User: The target is a DnaA N-terminal domain-containing protein from Actinomycetota.

Target sequence: MELQEIRNRWNEVLDAVLEVDRVSWLSFFDARLAEFDGTVLTLDFSDARKLSSSHEFSQVRINQHQILTQAIYKVFNIEVRIAEQ

Starting nanobody, numbered sequentially along the chain: QVQLQESGGGLVQAGGSLRLSCAASGNISDFDRVGWYRQAPGKEREFVAGIAGSTTNYADSVKGRFTISRDNAKNTVYLQMNSLKPEDTAVYYCAALDDSANTRYWGQGTQVTVSS

Modelled complex:
């Protein structure tokens, strides 16, 4: 599975996210798919969000990553982990 | 070079309507994920509405009043803004995420001013 294959069908992933949680759709709508090594999919958001790093981990963000990995599994039948940069 | 140009901003009384346009030009390969954002003076830029394929979604503060739509033949995305309020006053930006080129493009912005 190559990164460009994931990019080509990313709208299907976003649709699957929306079926579960609208807030998660809004969070990932703006993500650029930066890298995929076969296991970890790396998302790129604006650097301004990274500079605002007072909440490195939150329960909301953890849940959103779980929703996204389940949506990716639904579309591609692969298990991935999410990293943000 | 891809360029996004917003238009349709202006001064309007509360309760009025405006339609913003975001037109893409140049060698854009994918104009599928497009969002509207706004920035009021002294505030951070915030999401307003987004369209990906035929799927649309909105910030809670504008849901029911604003409608995002697209005309693929013109490579243009619209934001219909109804029932405008003074708190909608901001510079409105469009942004496109070109998935095929893995690149994000921003427009220069258009001012919307809502007076009471």
């Amino acid at each position: 599975m190559e990164l460009q294959e994931i990019r080509n069908r990313w709208n299907e992933v976003l649709d699957a996210v929306l079926e579960v949680d609208r807030v998660s759709w809004l969070s990932f709508f703006d993500a650029r798919l930066a890298e995929f090594d076969g296991t970890v999919l790396t998302l790129d958001f604006s650097d301004a969000r990274k500079l605002s790093s007072s909440h490195e981990f939150s329960q909301v963000r953890i849940n959103q990553h779980q929703i996204l990995t389940q949506a990716i599994y639904k579309v591609f039948n692969i298990e991935v982990r999410i990293a943000e940069q | 070079q891809v360029q996004l140009q917003e238009s349709g901003g202006g001064l309007v009384q509360a309760g009025g309507s405006l339609r913003l346009s975001c037109a893409a030009s140049g060698n854009i390969s994918d104009f599928d994920r497009v969002g509207w954002y706004r920035q009021a003076p002294g505030k951070e830029r915030e999401f307003v509405a987004g369209i990906a394929g035929s799927t649309t979604n909105y910030a809670d503060s504008v849901k029911g009043r604003f409608t995002i739509s697209r005309d693929n033949a013109k490579n243009t995305v619209y934001l219909q803004m109804n029932s405008l309020k003074p708190e909608d006053t901001a510079v409105y930006y469009c942004a496109a995420l070109d998935d095929s080129a893995n690149t994000r493009y921003w427009g220069q912005g258009t001012q919307v001013t809502v007076s009471s």

All structures and effects here come from computational prediction, so real binding may differ.

What does T55Y do?

Model: T55Y is a large predicted loss. The binder's T55, in CDR2, hydrogen bonds to target D15, and with tyrosine there the complex cannot be placed reliably. The ring may be too bulky for this spot beside a target helix. The starting design remains the incumbent, the best so far.

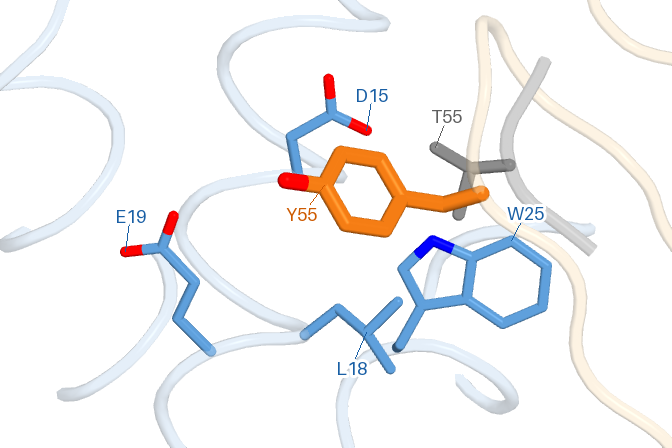
T55Y beside target D15, L18, E19 and W25, with the old side chain gray, the new one orange and target residues blue. In every panel, a dashed line is a polar contact in that particular model; some don't hold up in repeat predictions, and the text doesn't count them.

User: What about N57Q, also in CDR2?

Model: It is predicted to improve binding and becomes the incumbent. Asparagine hydrogen bonds to target R22 and lies against R22, W25 and L26. Glutamine keeps the hydrogen bond and trades L26 for L18, so its extra methylene may help it fit along the helical surface. The binder's R104 also gains a salt bridge to target D47.

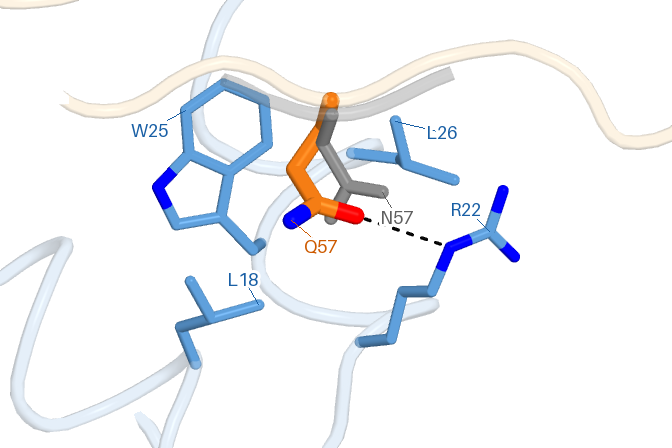
N57Q with target L18, R22, W25 and L26.

User: And A59K?

Model: Predicted binding is essentially unchanged, so the incumbent stays. Alanine and lysine at this CDR2 position only graze target R22, which probably explains why the added positive charge matters little.

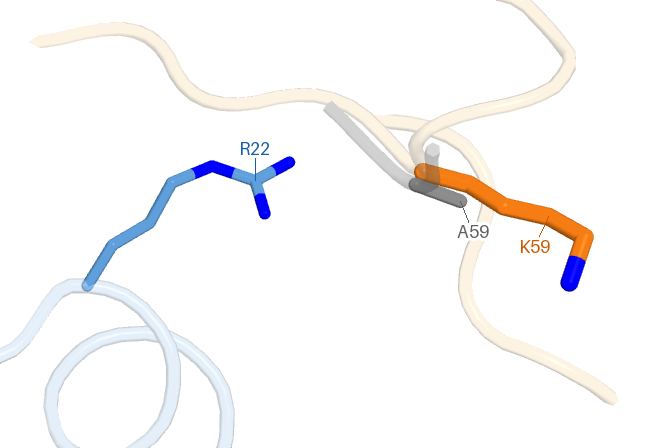
A59K next to target R22.

User: How does D32N/A59V fare?

Model: The pair is a predicted gain and is carried forward. In CDR1, asparagine keeps the aspartate's hydrogen bond to target N11 while removing a negative charge. V59 stays as peripheral to target R22 as alanine was. The binder's R33 newly rests against target W10, but the gain cannot be assigned to either substitution.

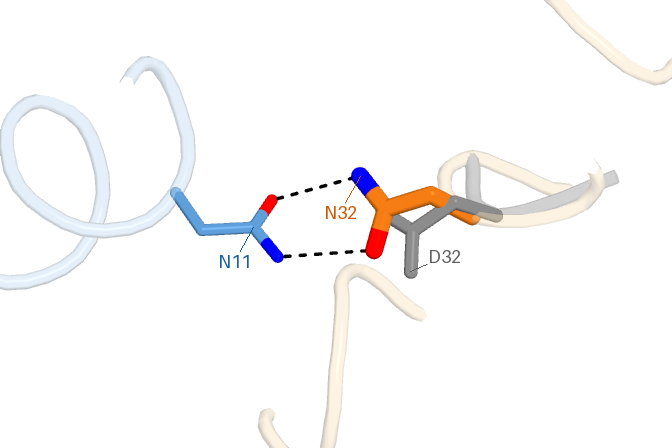
D32N and target N11.

User: What happens with T55H?

Model: It is predicted to impair binding severely and is dropped. Histidine still hydrogen bonds to target D15, but leans on L18 where threonine leaned on W25. The binder's Q57 meanwhile moves from target L18 to L26. Together with the tyrosine result, this suggests that the position needs a compact side chain as well as a hydrogen bond.

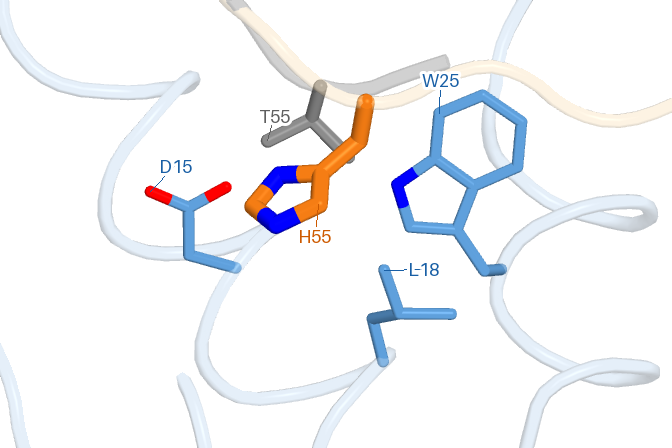
T55H among target D15, L18 and W25.

User: What about G35Y/N102V?

Model: This is a large predicted loss, and the incumbent stands. In CDR1, glycine scarcely reaches target F29, whereas tyrosine bonds to its backbone and presses against F29 and D30. In CDR3, valine gives up asparagine's hydrogen bonding and packing with target R7 and R32, leaving a backbone bond to R32. The binder's N32 also loses target N11, and its R33 stops packing against target W10 and F29. Crowding, lost polar contacts or both could be responsible.

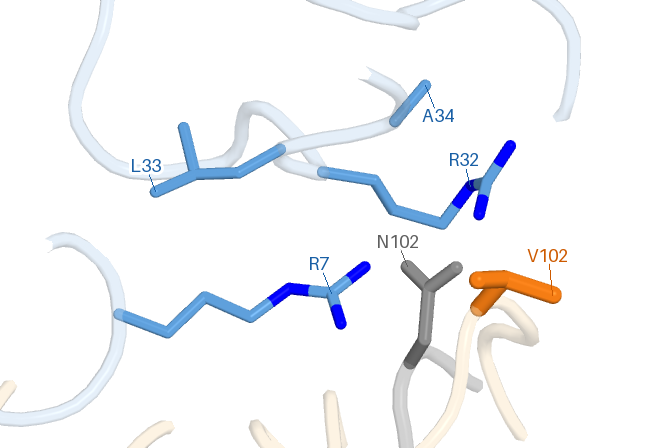
N102V with target R7, R32, L33 and A34.

User: And R33K, in CDR1?

Model: The prediction is about level, so arginine stays. It lies against target W10 and F29 and hydrogen bonds to the backbone of F29 and A31. Lysine keeps only the F29 interactions. Elsewhere, hydrogen bonds to target N11 and D15 disappear while new packing forms, including the binder's Y37 against target A48. These changes may offset each other.

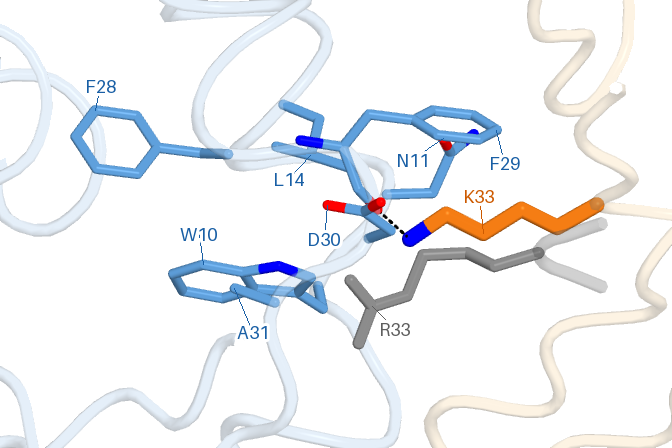
R33K with target W10, N11, L14, F28, F29, D30 and A31.

User: What does V59D do?

Model: It makes no appreciable predicted difference, and valine is kept. Aspartate could in principle pair with target R22, but like valine it only brushes that residue. The position seems indifferent to charge of either sign.

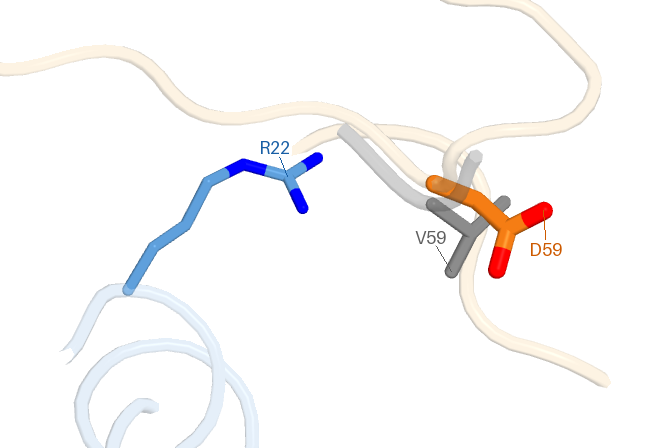
V59D beside target R22.

User: How about R33W?

Model: A large loss is predicted, so the incumbent holds. Arginine reaches past target F29 to bond with the backbone, while the tryptophan design yields no dependable binding mode. Since lysine is tolerated, this site probably suits a slender, flexible donor better than a broad, rigid ring.

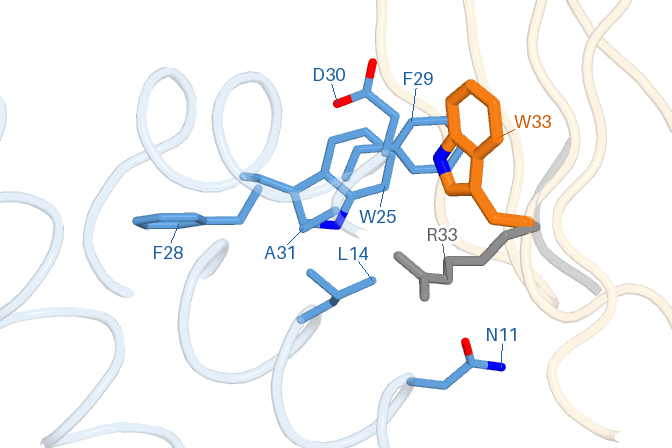
R33W, laid onto the earlier design's pose, with target N11, L14, W25, F28, F29, D30 and A31.

User: And G50D, in CDR2?

Model: G50D is predicted to impair binding sharply and is set aside. Glycine sits just within reach of target W25 and F29, and with aspartate the complex has no trustworthy arrangement. A carboxylate beside these aromatic rings would likely be cramped and costly to strip of water.

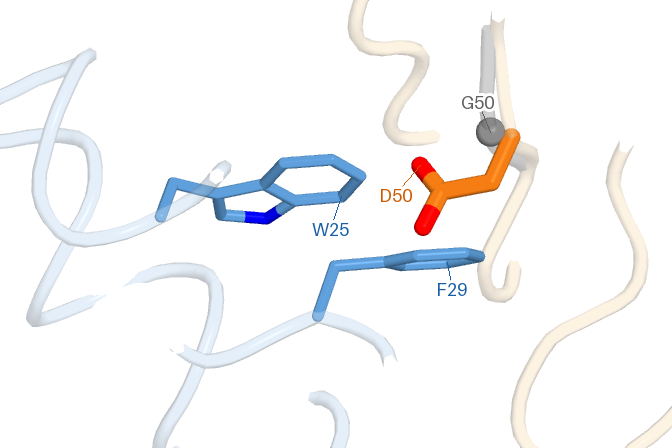
G50D, overlaid on the earlier design's pose, with target W25 and F29.

User: What comes of G35Y/Y58I?

Model: Another large predicted loss leaves the incumbent in place. Y35 again fills the space against target F29 and D30. In CDR2, I58 preserves the tyrosine's hydrogen bond to target R22, which is made through the binder's backbone. The binder's Q57 loses target L18, and its W106 loses target A48. G35Y is the likelier cause because it appears in both losing pairs, though it is not tested alone.

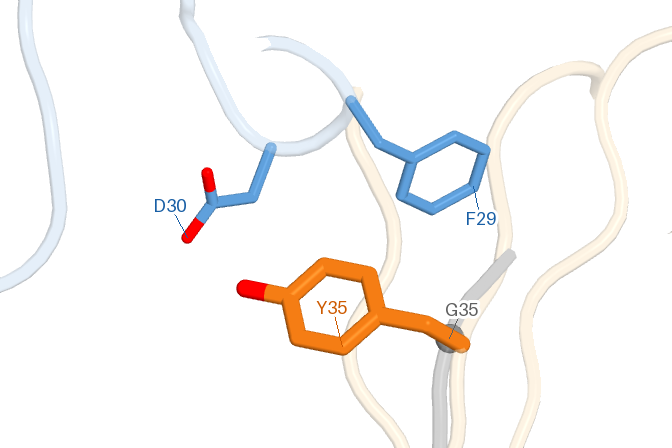
G35Y with target F29 and D30.

User: And G35K/G50K/Y58N?

Model: The combination is a predicted loss and is not kept. Where the glycines hardly met the target, both lysines lie against F29, and K35 forms salt bridges with target D30 and E56. But the binder shifts, and N58 makes no lasting contact. The framework's Y37 loses its hydrogen bond to target D30, and its F47 leaves target L26. The new charge pairs apparently do not make up for the disturbed fit.

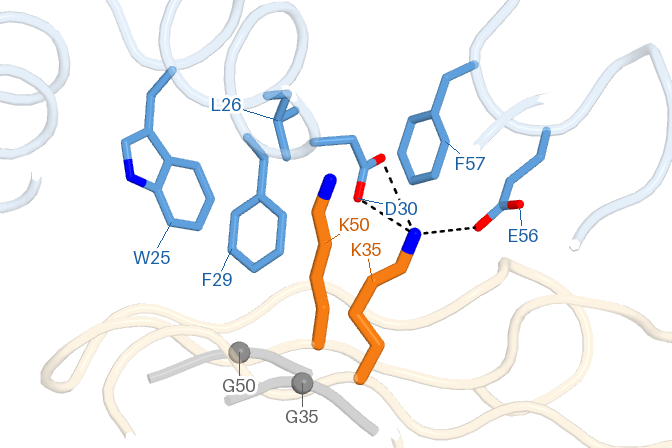
G35K/G50K with target W25, L26, F29, D30, E56 and F57.

User: What about A52Y/Y58L/N102D?

Model: This design is predicted to improve binding and becomes the incumbent. In CDR2, A52 touched only target F29, while tyrosine spreads over W10, N11 and L14 and hydrogen bonds to the N11 backbone. L58 retains the backbone bond to target R22. In CDR3, D102 turns hydrogen bonds with target R7 and R32 into salt bridges. The binder's N32 loses target N11 and its R33 loses target W10. Both the broader packing and the charge matching plausibly help, but their shares are not separated.

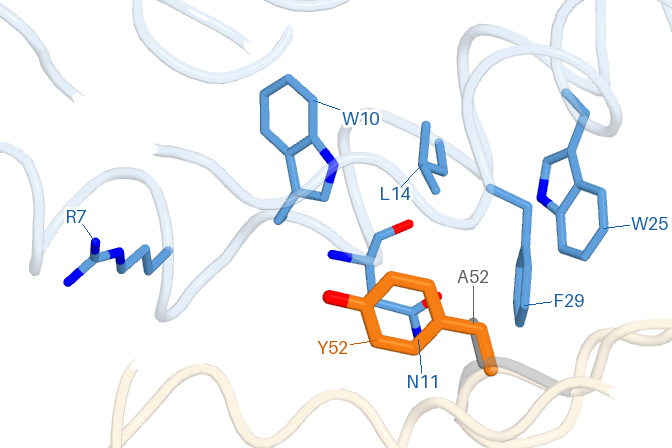
A52Y with target R7, W10, N11, L14, W25 and F29.

User: What does L97H do?

Model: It brings a large predicted loss, so leucine stays. In CDR3, leucine rests against target R32, whereas histidine only skims A31 and R32. The binder's R104 also comes away from target A48. An arginine has a long hydrocarbon stem, which leucine may cover better than a polar ring can.

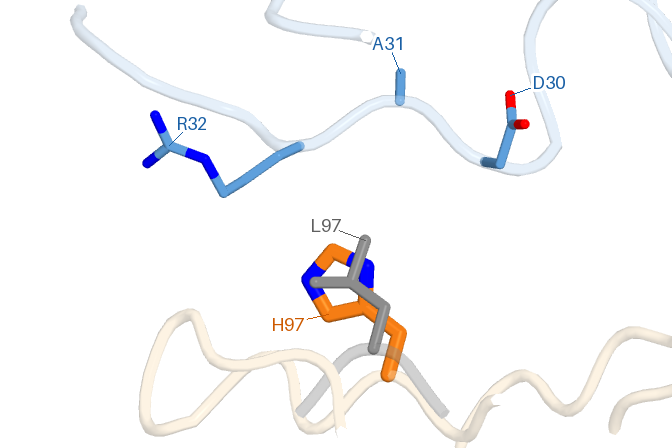
L97H near target D30, A31 and R32.

User: How does V34Y/Q57I/R104L fare?

Model: It is predicted to impair binding heavily, and none of it is retained. In CDR1, tyrosine stays as marginal to target F29 as valine was. Q57 spanned target L18, R22, W25 and L26, but isoleucine reaches only L26. In CDR3, R104 bonded to the backbone of target D30, paired with D47 and lay against A48, and leucine does none of this. The binder's T55 also loses target D15. Losing the reach and polar ends of the two long side chains is a plausible cause.

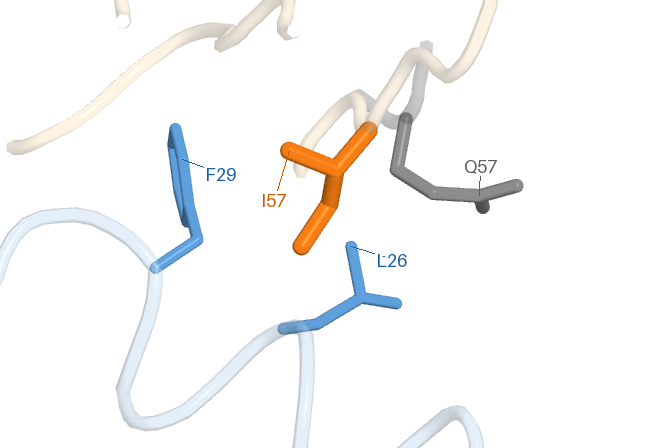
Q57I with target L26 and F29, the old binder laid onto the new pose.

User: And G50I?

Model: The result is a large predicted loss, and glycine stays. Isoleucine does pack against target W25 and F29, but the binder moves. Its R33 loses the packing on target F29 and the bond to the A31 backbone, and its Y37 no longer rests against target D30. New contacts from the binder's Y52 to target D15 and W25 do not compensate. With aspartate also unfavorable, lack of room seems the common problem.

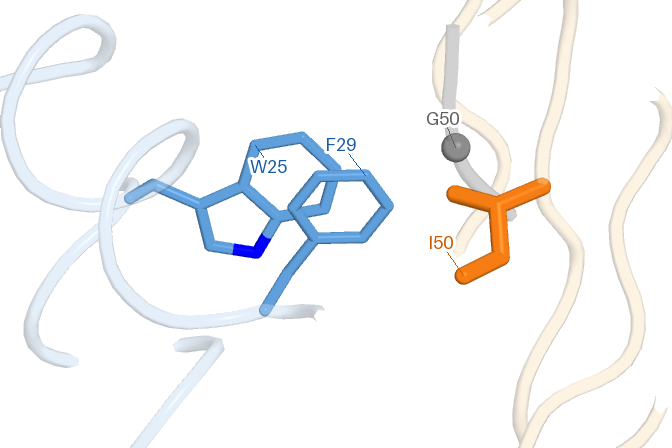
G50I with target W25 and F29.

User: What happens with R33S/R104K?

Model: Binding is predicted to be much impaired, so both arginines remain. Serine still touches target F29 but lacks the hydrogen bonds to the F29 and A31 backbone, presumably because it is too short. K104 keeps the bond to the target's D30 backbone, but pairs with D30 instead of D47 and leaves A48. The binder repositions and loses contacts with target W10, D15 and L18. Either substitution could drive this.

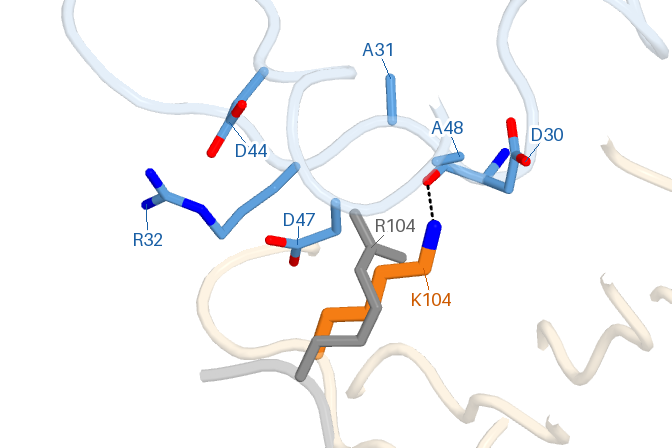
R104K with target D30, A31, R32, D44, D47 and A48.

User: What about Y52V?

Model: That is a predicted loss, and tyrosine is kept. Valine touches target N11, L14, W25 and F29, but gives up W10 and the hydrogen bond to the N11 backbone. The binder's N32 regains its bond to target N11, evidently without making up the difference. This substitution on its own supports a real contribution from tyrosine, probably through its reach and hydroxyl group.

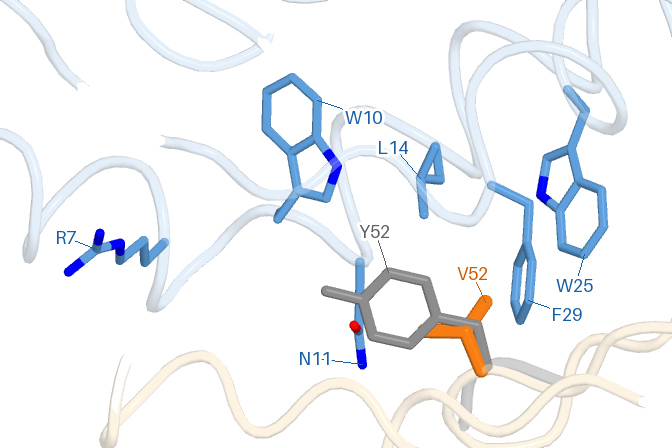
Y52V with target R7, W10, N11, L14, W25 and F29.

User: And Q57R/L58V/D102Y?

Model: A large loss is predicted, leaving the incumbent unchanged. R57 covers the same target residues as glutamine but brings a positive charge close to target R22. V58 lacks the backbone bond to R22 and only grazes target L26. Y102 gives up the salt bridges and packing with target R7 and R32. Poorer charge matching at both ends of the interface is a reasonable explanation, though no substitution is isolated.

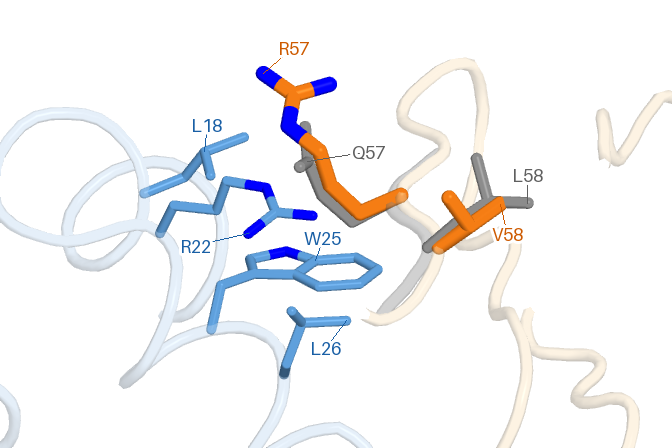
Q57R/L58V with target L18, R22, W25 and L26.

User: Which design is best overall?

Model: The incumbent, which carries D32N/A52Y/N57Q/Y58L/A59V/N102D. It is a large predicted gain over the start, and its interface is modelled with confidence.

Final sequence: QVQLQESGGGLVQAGGSLRLSCAASGNISDFNRVGWYRQAPGKEREFVAGIYGSTTQLVDSVKGRFTISRDNAKNTVYLQMNSLKPEDTAVYYCAALDDSADTRYWGQGTQVTVSS

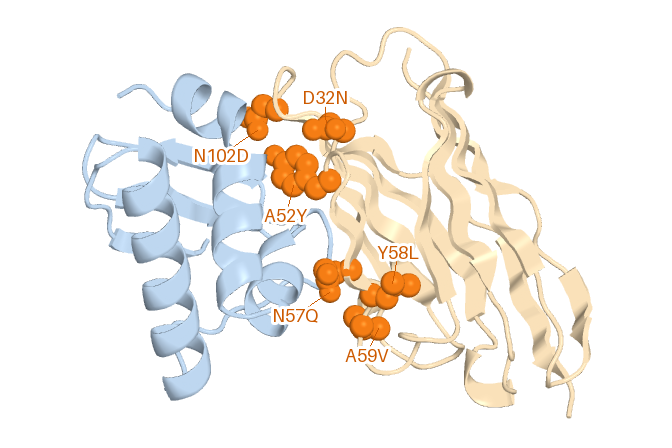
The whole final complex, with the target pale blue, the binder pale orange and side chains that differ from the start as orange spheres.

User: What does this target want from a binder?

Model: The predictions favor a close fit over the target's helical surface. On the binder, that means tyrosine at 52 for target W10, N11 and L14, a compact threonine at 55 for target D15, and a long, neutral glutamine at 57 across target L18, R22, W25 and L26. Binder position 33 suits arginine or lysine, which can bond to the backbone of target F29.

They also favor matched charges. The binder's D102 pairs with target R7 and R32, its R104 with target D47, its D60 with target R22 and its E44 with target K50. Leucine at binder position 97 covers target R32. The framework's Y37, F47 and W106 add packing around target L26, F29, D30, A48 and R49, though they are never varied. Binder position 59 is tolerant, and 58 contributes mainly through its backbone.

The predictions disfavor rings at binder positions 33, 55 and 97, and filling the space left by G50. Replacing the binder's G35, R104 or D102 also looks risky, although that evidence comes only from combined substitutions. Near target W25 and F29, leaving room appears more valuable than adding contacts.